Target, a CsgH-like domain-containing protein from an unclassified Methylobacterium (possibly one domain of it): MPTIDLPAAGPATCIVVESRSLDGARIAVRITTSEALSGRYSLQVRKSDAAGSAVMEQAGGFATGAGETRGFGQVLVSVAPAGELVLDARIAFNGTTVRCGHQRTDSL

Starting binder, a nanobody (VHH): EVQLVESGGGVVQPGGSLRLSCVASRISSLSVIMAWYRQTPGNQRDWLATIIGERHTLYADSVKGRFTVSRDNAKNTVYLQMNSLRPEDTALYYCRDQYNDYWGQGTLVTVSS

Folding the sequences together gives this model.
């Protein structure tokens, strides 16, 4: 089980999911809350591979119900299987900002 | 396919405690996002608790302070420690892999005097 660096407990948490395949990567944010909440998310994806480097950014609103896990944002990245991605995802609500954890899966 | 099997349910008096277990099989490791739900007849499943990674936890207000979710990755097991049980906690309790969206079959908890 990969270790996830998450902030102290609160009403909301999130994880950025990196799904790798031979065609590249799909990056999305999954948000889970203990109560109905709305706020904003941000997602930055920095790519480095033999083809070069790039930064992709996405941001938007989110809304969830209590105990609900929902996906927000989607970045599709053309990256070699060995290429590196640096992910920074965050959510902001009620004056609080939480940095998302990171989960990678390989689909082959 | 992953298979989730809950256990530890039973009959307990009000004020009592139970620990539920959820064992995940047919996988090498537990999902990063695991949750507990409960359901009474004729109602939707109610979310109770989620554990993300090793220590990040979220709870529904109705169980906060009474229930504790934890995990043991070496045993591919998630636990729900239930304390100060009340008759309204009587329900079928489900484990859920919230990352992959799989459900267990449920374990029954009955709280009665």
């Amino acid at each position: 089980m990969p270790t996830i660096d998450l902030p102290a407990a609160g009403p909301a948490t999130c994880i950025v999911v990196e799904s790798r395949s031979l065609d590249g990567a799909r990056i999305a944010v999954r948000i889970t809350t203990s109560e109905a909440l709305s706020g904003r998310y941000s997602l930055q994806v920095r790519k480095s591979d033999a083809a070069g480097s790039a930064v992709m950014e996405q941001a938007g609103g989110f809304a969830t119900g209590a105990g609900e896990t929902r996906g927000f944002g989607q970045v599709l990245v053309s990256v070699a299987p060995a290429g590196e991605l640096v992910l920074d995802a965050r959510i902001a609500f009620n004056g609080t900002t939480v940095r998302c954890g990171h989960q990678r899966t390989d689909s082959l | 396919e992953v298979q989730l099997v809950e256990s530890g349910g039973g009959v307990v008096q009000p004020g009592g405690s139970l620990r539920l277990s959820c064992v995940a099989s047919r996988i090498s490791s537990l999902s990063v996002i695991m949750a507990w739900y409960r359901q009474t007849p004729g109602n939707q499943r109610d979310w109770l608790a989620t554990i993300i990674g090793e220590r990040h936890t979220l709870y529904a207000d109705s169980v906060k302070g009474r229930f504790t979710v934890s995990r043991d990755n070496a045993k591919n097991t998630v636990y729900l420690q239930m304390n100060s049980l009340r008759p309204e906690d009587t329900a079928l309790y489900y484990c859920r892999d919230q990352y992959n969206d799989y459900w267990g079959q449920g374990t029954l908890v009955t709280v009665s005097s």

The site combines strands and loops of the target. Its strand surface is rich in threonine (Thr13, Thr32, Thr33, Thr69) and also carries the nonpolar Ile15 and Val17 and the charged Arg30. The loop portion includes Ser34, Ala66 and the N-terminal stretch from Thr3 to Pro11. Residues are numbered sequentially along each chain, not by an antibody scheme.

All structures and effects on binding here are computed, not measured. Each design is made from, and compared with, the best one so far, called the reference. The first reference is the starting nanobody, which has no reliable modelled position on the target.

Ser31Asn, in CDR1, is predicted to impair binding. It exchanges a small hydroxyl side chain for a larger amide. Neither version docks convincingly, so there are no contacts to explain the difference, and serine stays.

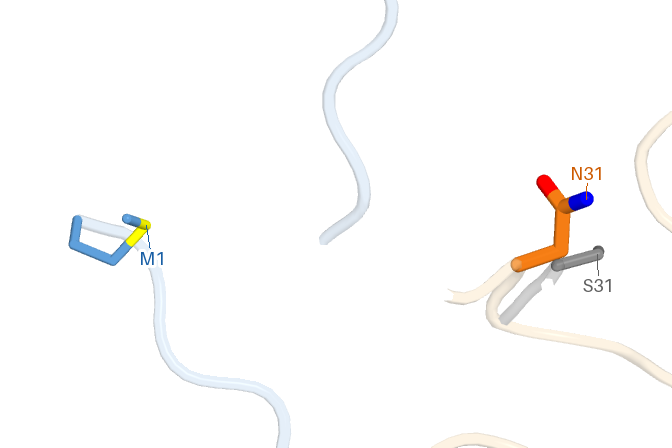
Ser31Asn with target Met1, showing the old side chain in gray, the new one in orange and the target in blue. Only one of the repeated predictions is pictured each time, with dashes for its possible hydrogen bonds; only those that persist from model to model count as bonds in the text.

With Tyr99Gln in CDR3, the modelled interaction gets weaker. An aromatic ring gives way to a flexible polar group, but the binder's placement is uncertain before and after, so the loss cannot be tied to a particular contact. The mutation is dropped.

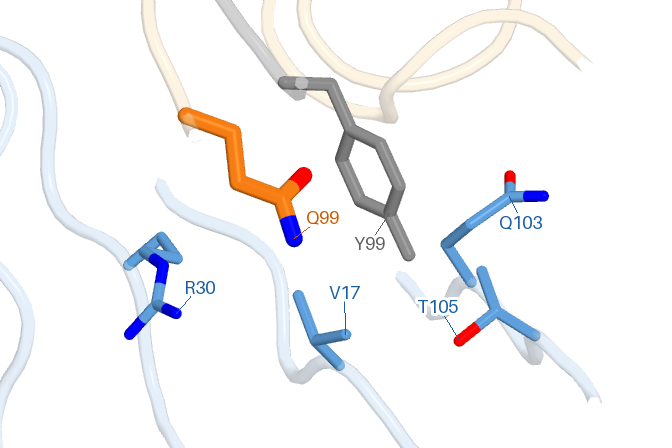
Tyr99Gln with target Val17, Arg30, Gln103 and Thr105.

Thr50Arg, in CDR2, is expected to hurt. A long, positively charged side chain replaces a short, branched, neutral one. Without a dependable complex, the effects of bulk and charge cannot be told apart. The starting sequence remains the reference.

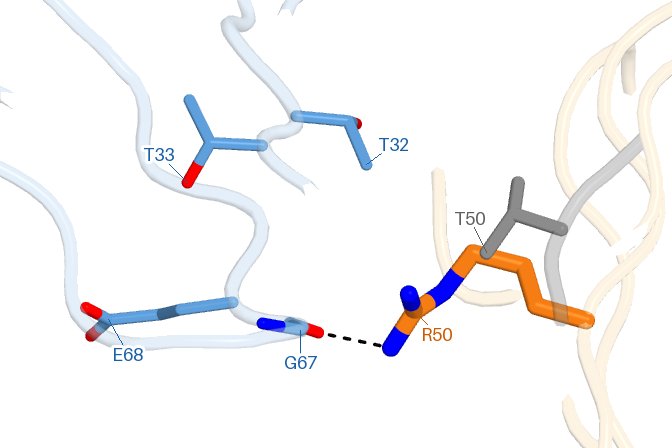
Thr50Arg with target Thr32, Thr33, Gly67 and Glu68.

The design carrying Val32His in CDR1 underperforms in silico. Histidine is larger and more polar than valine, and the nanobody still finds no definite binding mode, which leaves the cause open. Valine is kept.

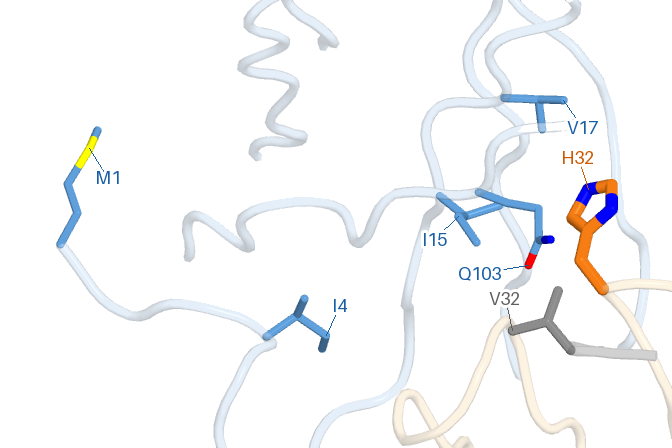
Val32His with target residues including Ile4, Ile15, Val17 and Gln103.

Ile33Tyr, at the next CDR1 position, is predicted to impair binding. It puts a broad ring with a hydroxyl in place of a branched aliphatic group. The docking is again too uncertain to interpret, and the mutation is not carried forward.

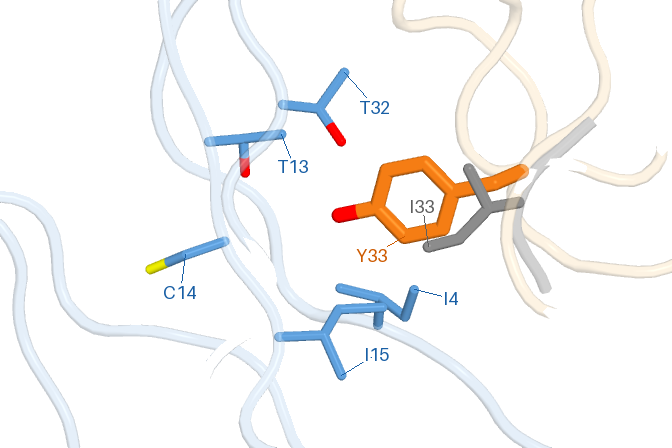
Ile33Tyr with target Ile4, Thr13, Cys14, Ile15 and Thr32.

Combining Val32Ala in CDR1 with Gly53Asn in CDR2 gives a design expected to be a weaker binder. The first mutation removes nonpolar surface, while the second adds a side chain to a flexible backbone position. No trustworthy complex emerges, and neither change can be singled out. Both are discarded.

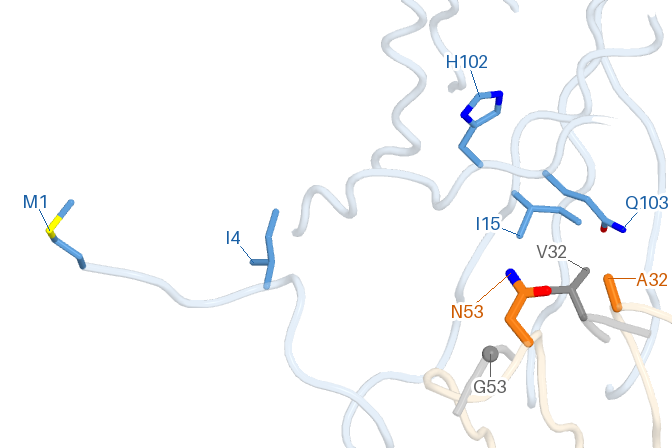
Val32Ala and Gly53Asn with target Met1, Ile4, Ile15, His102 and Gln103.

Tyr99Phe, in CDR3, is predicted to improve binding greatly. The nanobody now takes a well-defined position, in which Phe99 lies against target Val17 and Arg30 and makes a backbone hydrogen bond to Arg30. The only chemical change is the removal of a hydroxyl. Since glutamine does worse than tyrosine here, a reasonable inference is that this patch suits an aromatic ring without a polar tip, which can cover valine and the hydrocarbon part of arginine. This design becomes the reference.

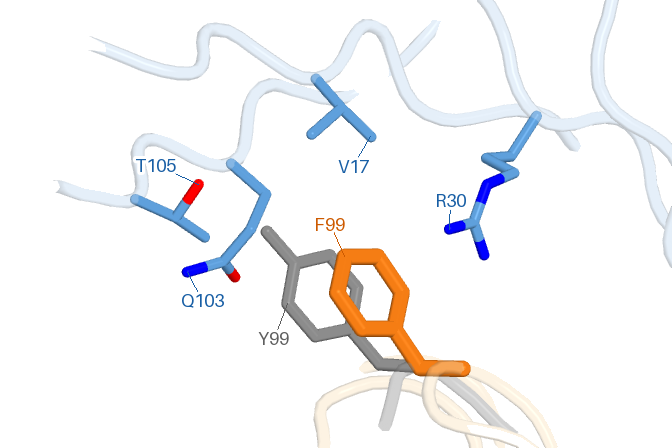
Tyr99Phe with target Val17, Arg30, Gln103 and Thr105.

When Val32Asp in CDR1 is paired with Gln98Asn in CDR3, the modelled interaction gets weaker. In the reference, Val32 rests on target Ile15, while Gln98 hydrogen-bonds to the backbone of target Gly67 and leans on Thr69. After the change, Asp32 forms a salt bridge with target Arg30, and Asn98 contacts target Arg70 and bonds to the backbone of Thr69 and Gly71. The whole binder shifts: its Ile33 leaves target Ile15 for Arg30 and Thr69, and its Leu58 loses target Thr33 and Ser34. The new polar contacts apparently do not repay the disrupted packing, and the reference stands.

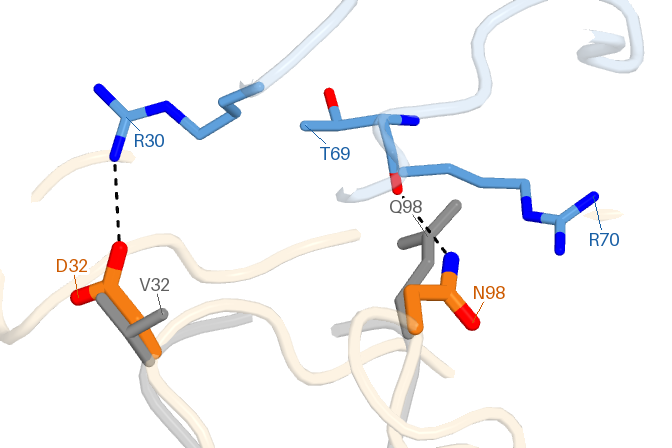
Gln98Asn and Val32Asp with target Arg30, Thr69 and Arg70, the old binder superimposed on the new pose.

Ser28Thr in CDR1 and Gln98Arg in CDR3 are together expected to hurt. Binder residue 28 has no lasting contact with the target in either form. Arg98 still lies against target Thr69, but its hydrogen bond goes to the backbone of Thr69 instead of Gly67, and binder Ile52 gains contact with target Thr32. These modest rearrangements do not clearly explain the loss. Neither mutation is kept.

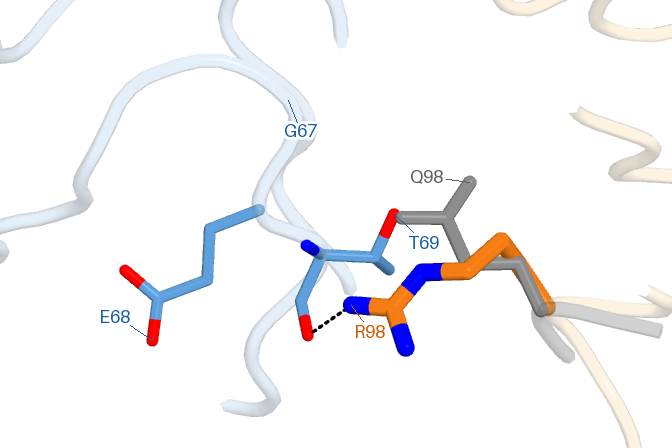
Gln98Arg with target Gly67, Glu68 and Thr69.

A design with Val32Thr in CDR1 and Ile52Leu in CDR2 underperforms by a wide margin in silico. Binder Val32 and Ile52 both touch target Ile15 in the reference, and Ile52 also meets target Thr13. The mutated nanobody no longer docks reliably. Threonine adds a hydroxyl at a nonpolar contact and leucine moves a branch point, so either could disturb the fit, although both look conservative. The reference is unchanged.

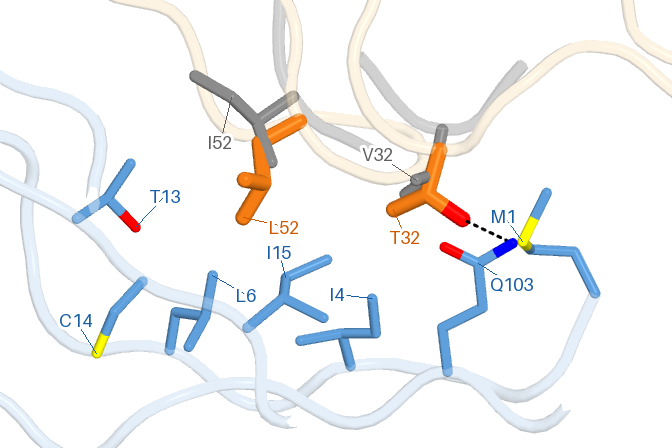
Ile52Leu and Val32Thr with target residues including Ile4, Leu6, Thr13 and Ile15.

Leu58Glu, in CDR2, is predicted to impair binding severely. Leu58 sits against target Pro11, Thr32, Thr33 and Ser34, whereas the glutamate design has no clear binding mode. That patch is partly polar but has no positive charge, so a carboxylate would probably give up its surrounding water for little return. Leucine stays.

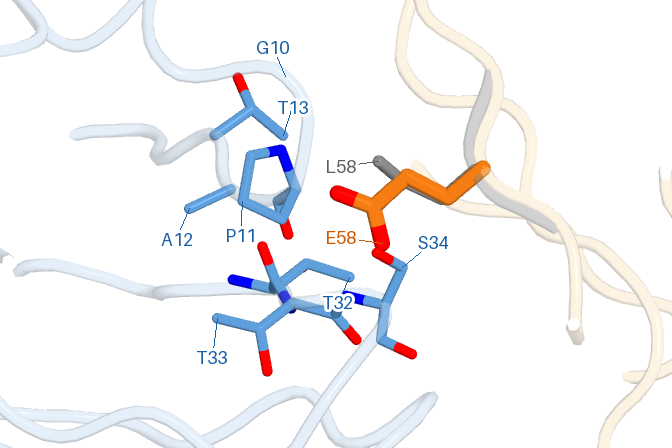
Leu58Glu superimposed on the earlier pose, with target Gly10 to Thr13 and Thr32 to Ser34.

Gln98Asn on its own leaves predicted binding about the same. The shorter CDR3 amide loses the hydrogen bond to target Gly67 and only grazes Arg30, Gly67 and Thr69. Elsewhere, binder His56 gains a hydrogen bond to the backbone of target Pro7, and binder Phe99 takes over contact with target Ile15 from binder Val32 and Ile52, which may compensate. The result points to Val32Asp, alone or in combination, as the source of the earlier pair's loss. The reference keeps Gln98.

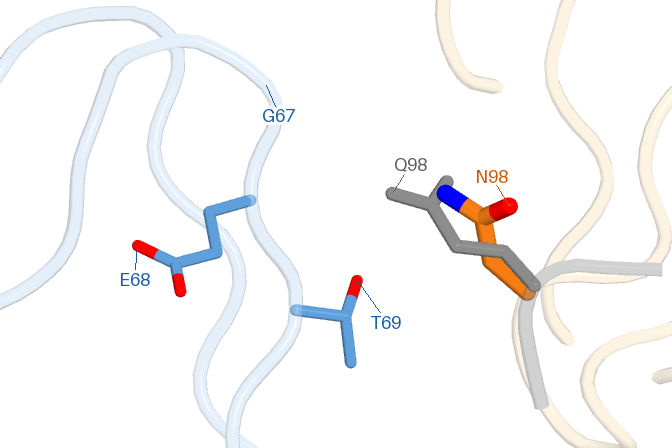
Gln98Asn with target Gly67, Glu68 and Thr69.

With Leu58Phe in CDR2, the modelled interaction is essentially unchanged. The ring keeps leucine's contacts with target Thr32, Thr33 and Ser34 and trades Pro11 for Ala12 and Thr13. Binder Ile52 meanwhile moves from target Ile15 to Thr32. Taken with the glutamate result, this suggests that nonpolar character matters more here than exact shape. Leu58 is retained.

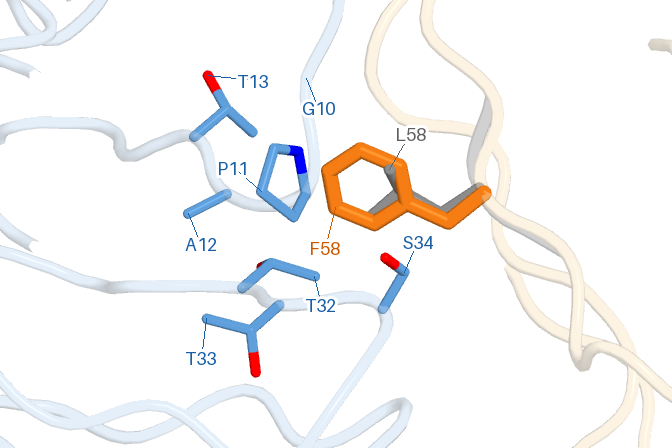
Leu58Phe with target Gly10 to Thr13 and Thr32 to Ser34.

Arg55Pro, also in CDR2, is expected to hurt badly. Arg55 has no persistent partner on the target, yet with proline the nanobody loses its defined placement, so direct contacts do not explain the result. Proline restricts the backbone and removes its amide hydrogen, which may distort the loop that presents binder Ile52 and Leu58. The mutation is rejected.

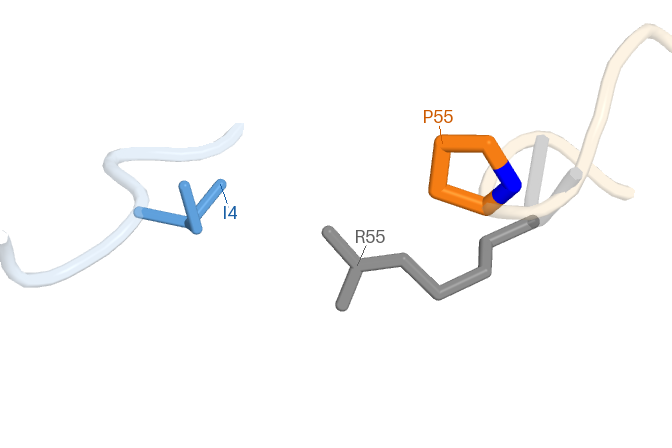
Arg55Pro superimposed on the earlier pose, with target Ile4.

The CDR2 pair His56Tyr and Tyr59Asn outperforms the reference in silico. His56 only brushes target Pro7 and Thr13, whereas Tyr56 lies along Leu6, Pro7, Ala8 and Thr13 and hydrogen-bonds to the backbone of Ala12. Binder residue 59 just skims target Ser34 in both forms. Binder Ile52 also gains packing against target Thr32, and binder Gln98 a hydrogen bond to target Thr69. Fuller contact with the N-terminal loop is a plausible reason, but the two mutations' shares are not separated. Both enter the new reference.

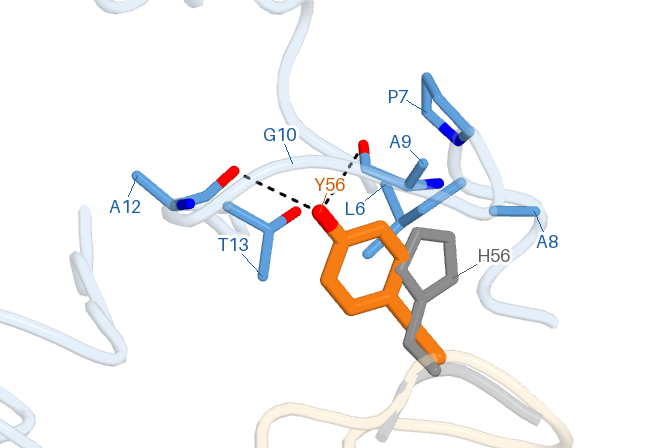
His56Tyr with target Leu6 to Gly10, Ala12 and Thr13.

Ile52Leu together with the reversion Tyr56His gives a design expected to be a much weaker binder. Ile52 contacts target Leu6, Thr13 and Thr32, and Leu52 exchanges Leu6 for Ile15. His56 makes only glancing contact with target Leu6 and Thr13, without tyrosine's hydrogen bond. The binder shifts: its Ile33 moves from target Ile15 to Arg30 and Thr69, its Thr50 meets target Thr32, and its Val32 and Trp47 lose target Ile4 and Ala66, respectively. Ile52Leu now features in two large losses, which casts suspicion on it, though neither isolates it. The reference holds.

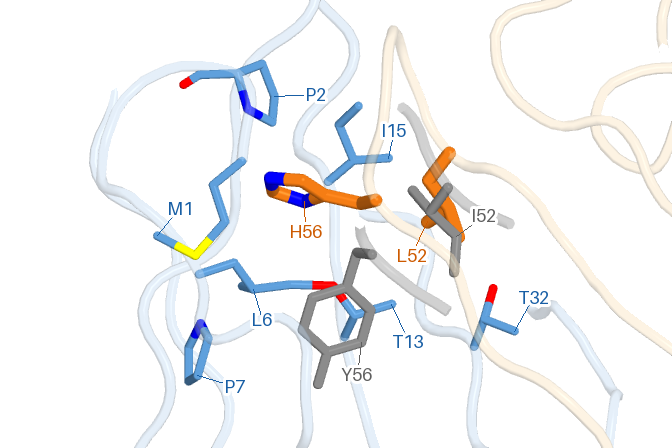
Tyr56His and Ile52Leu with target residues including Leu6, Pro7, Thr13, Ile15 and Thr32.

Tyr56Thr performs on a par with the reference in silico. Threonine keeps the contact with target Thr13 but gives up Leu6, Pro7, Ala8 and the hydrogen bond to Ala12, while the binder's framework Trp47 loses target Ala66. The contacts do not explain why this costs so little, and they caution against crediting the earlier gain to the ring's broad packing. Tyr56 is carried forward, but appears replaceable.

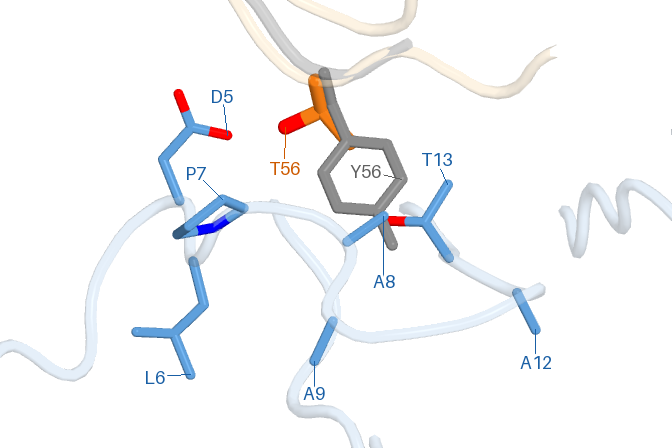
Tyr56Thr with target Asp5 to Ala9, Ala12 and Thr13.

With Glu54Arg in CDR2, the modelled interaction gets much stronger. Glu54 has no stable contact with the target, whereas the backbone of Arg54 hydrogen-bonds to the backbone of target Ile4. Next door, binder Arg55 gains a salt bridge with target Asp5. Neither contact uses the new side chain, so the effect is probably indirect: replacing a negative charge with a positive one may let CDR2 approach the stretch bearing Asp5. The mutation is kept.

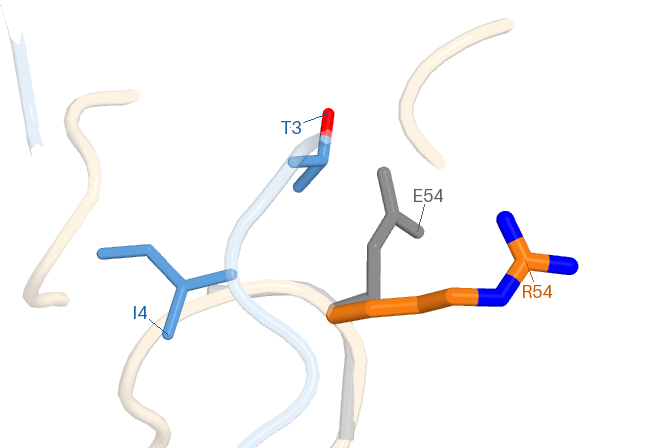
Glu54Arg with target Thr3 and Ile4.

The best design overall carries Glu54Arg, His56Tyr, Tyr59Asn and Tyr99Phe. Its interface is modelled with confidence, and it is expected to be a far stronger binder than the starting nanobody.

Final sequence: EVQLVESGGGVVQPGGSLRLSCVASRISSLSVIMAWYRQTPGNQRDWLATIIGRRYTLNADSVKGRFTVSRDNAKNTVYLQMNSLRPEDTALYYCRDQFNDYWGQGTLVTVSS

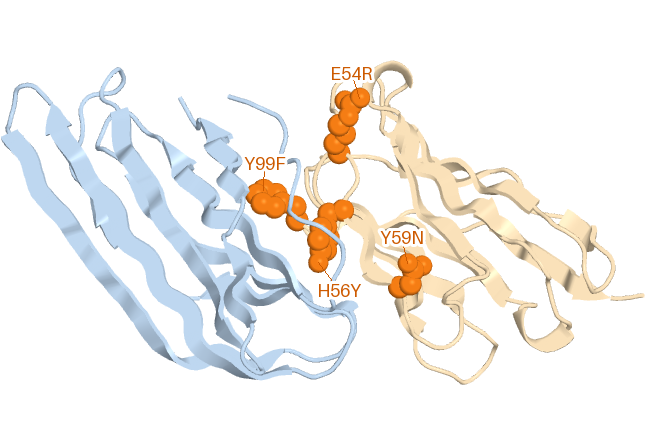
The final complex, with the target in pale blue, the binder in pale orange and the side chains that differ from the start as orange spheres.

For this target, the predictions favor a binder that covers the strands with nonpolar side chains and makes polar contacts with the N-terminal loop. The clearest preferences are phenylalanine at binder position 99, over target Ile15, Val17 and Arg30, and arginine instead of glutamate at 54, which comes with a backbone bond to target Ile4 and a salt bridge from binder Arg55 to target Asp5. Position 58 suits a hydrophobic residue, leucine or phenylalanine, against target Thr32 to Ser34.

Further packing comes from binder Val32 on target Ile4 and Gln103, binder Ile33 on target Ile15, and binder Ile52 on target Leu6 and Thr32, and the predictions favor leaving these branched side chains alone. Framework Trp47, never varied, covers target Ser34, Ala66 and Gly67. There is more latitude at binder position 56, which accepts tyrosine or threonine, and at 98, which accepts glutamine or asparagine.

The predictions disfavor a polar tip at binder position 99, a negative charge at 54 or 58, proline at 55 and probably polar replacements at 32. Leucine at 52 is suspect on the evidence of paired mutations only, while Ser31Asn, Ile33Tyr and Thr50Arg are each predicted to weaken binding by the starting nanobody.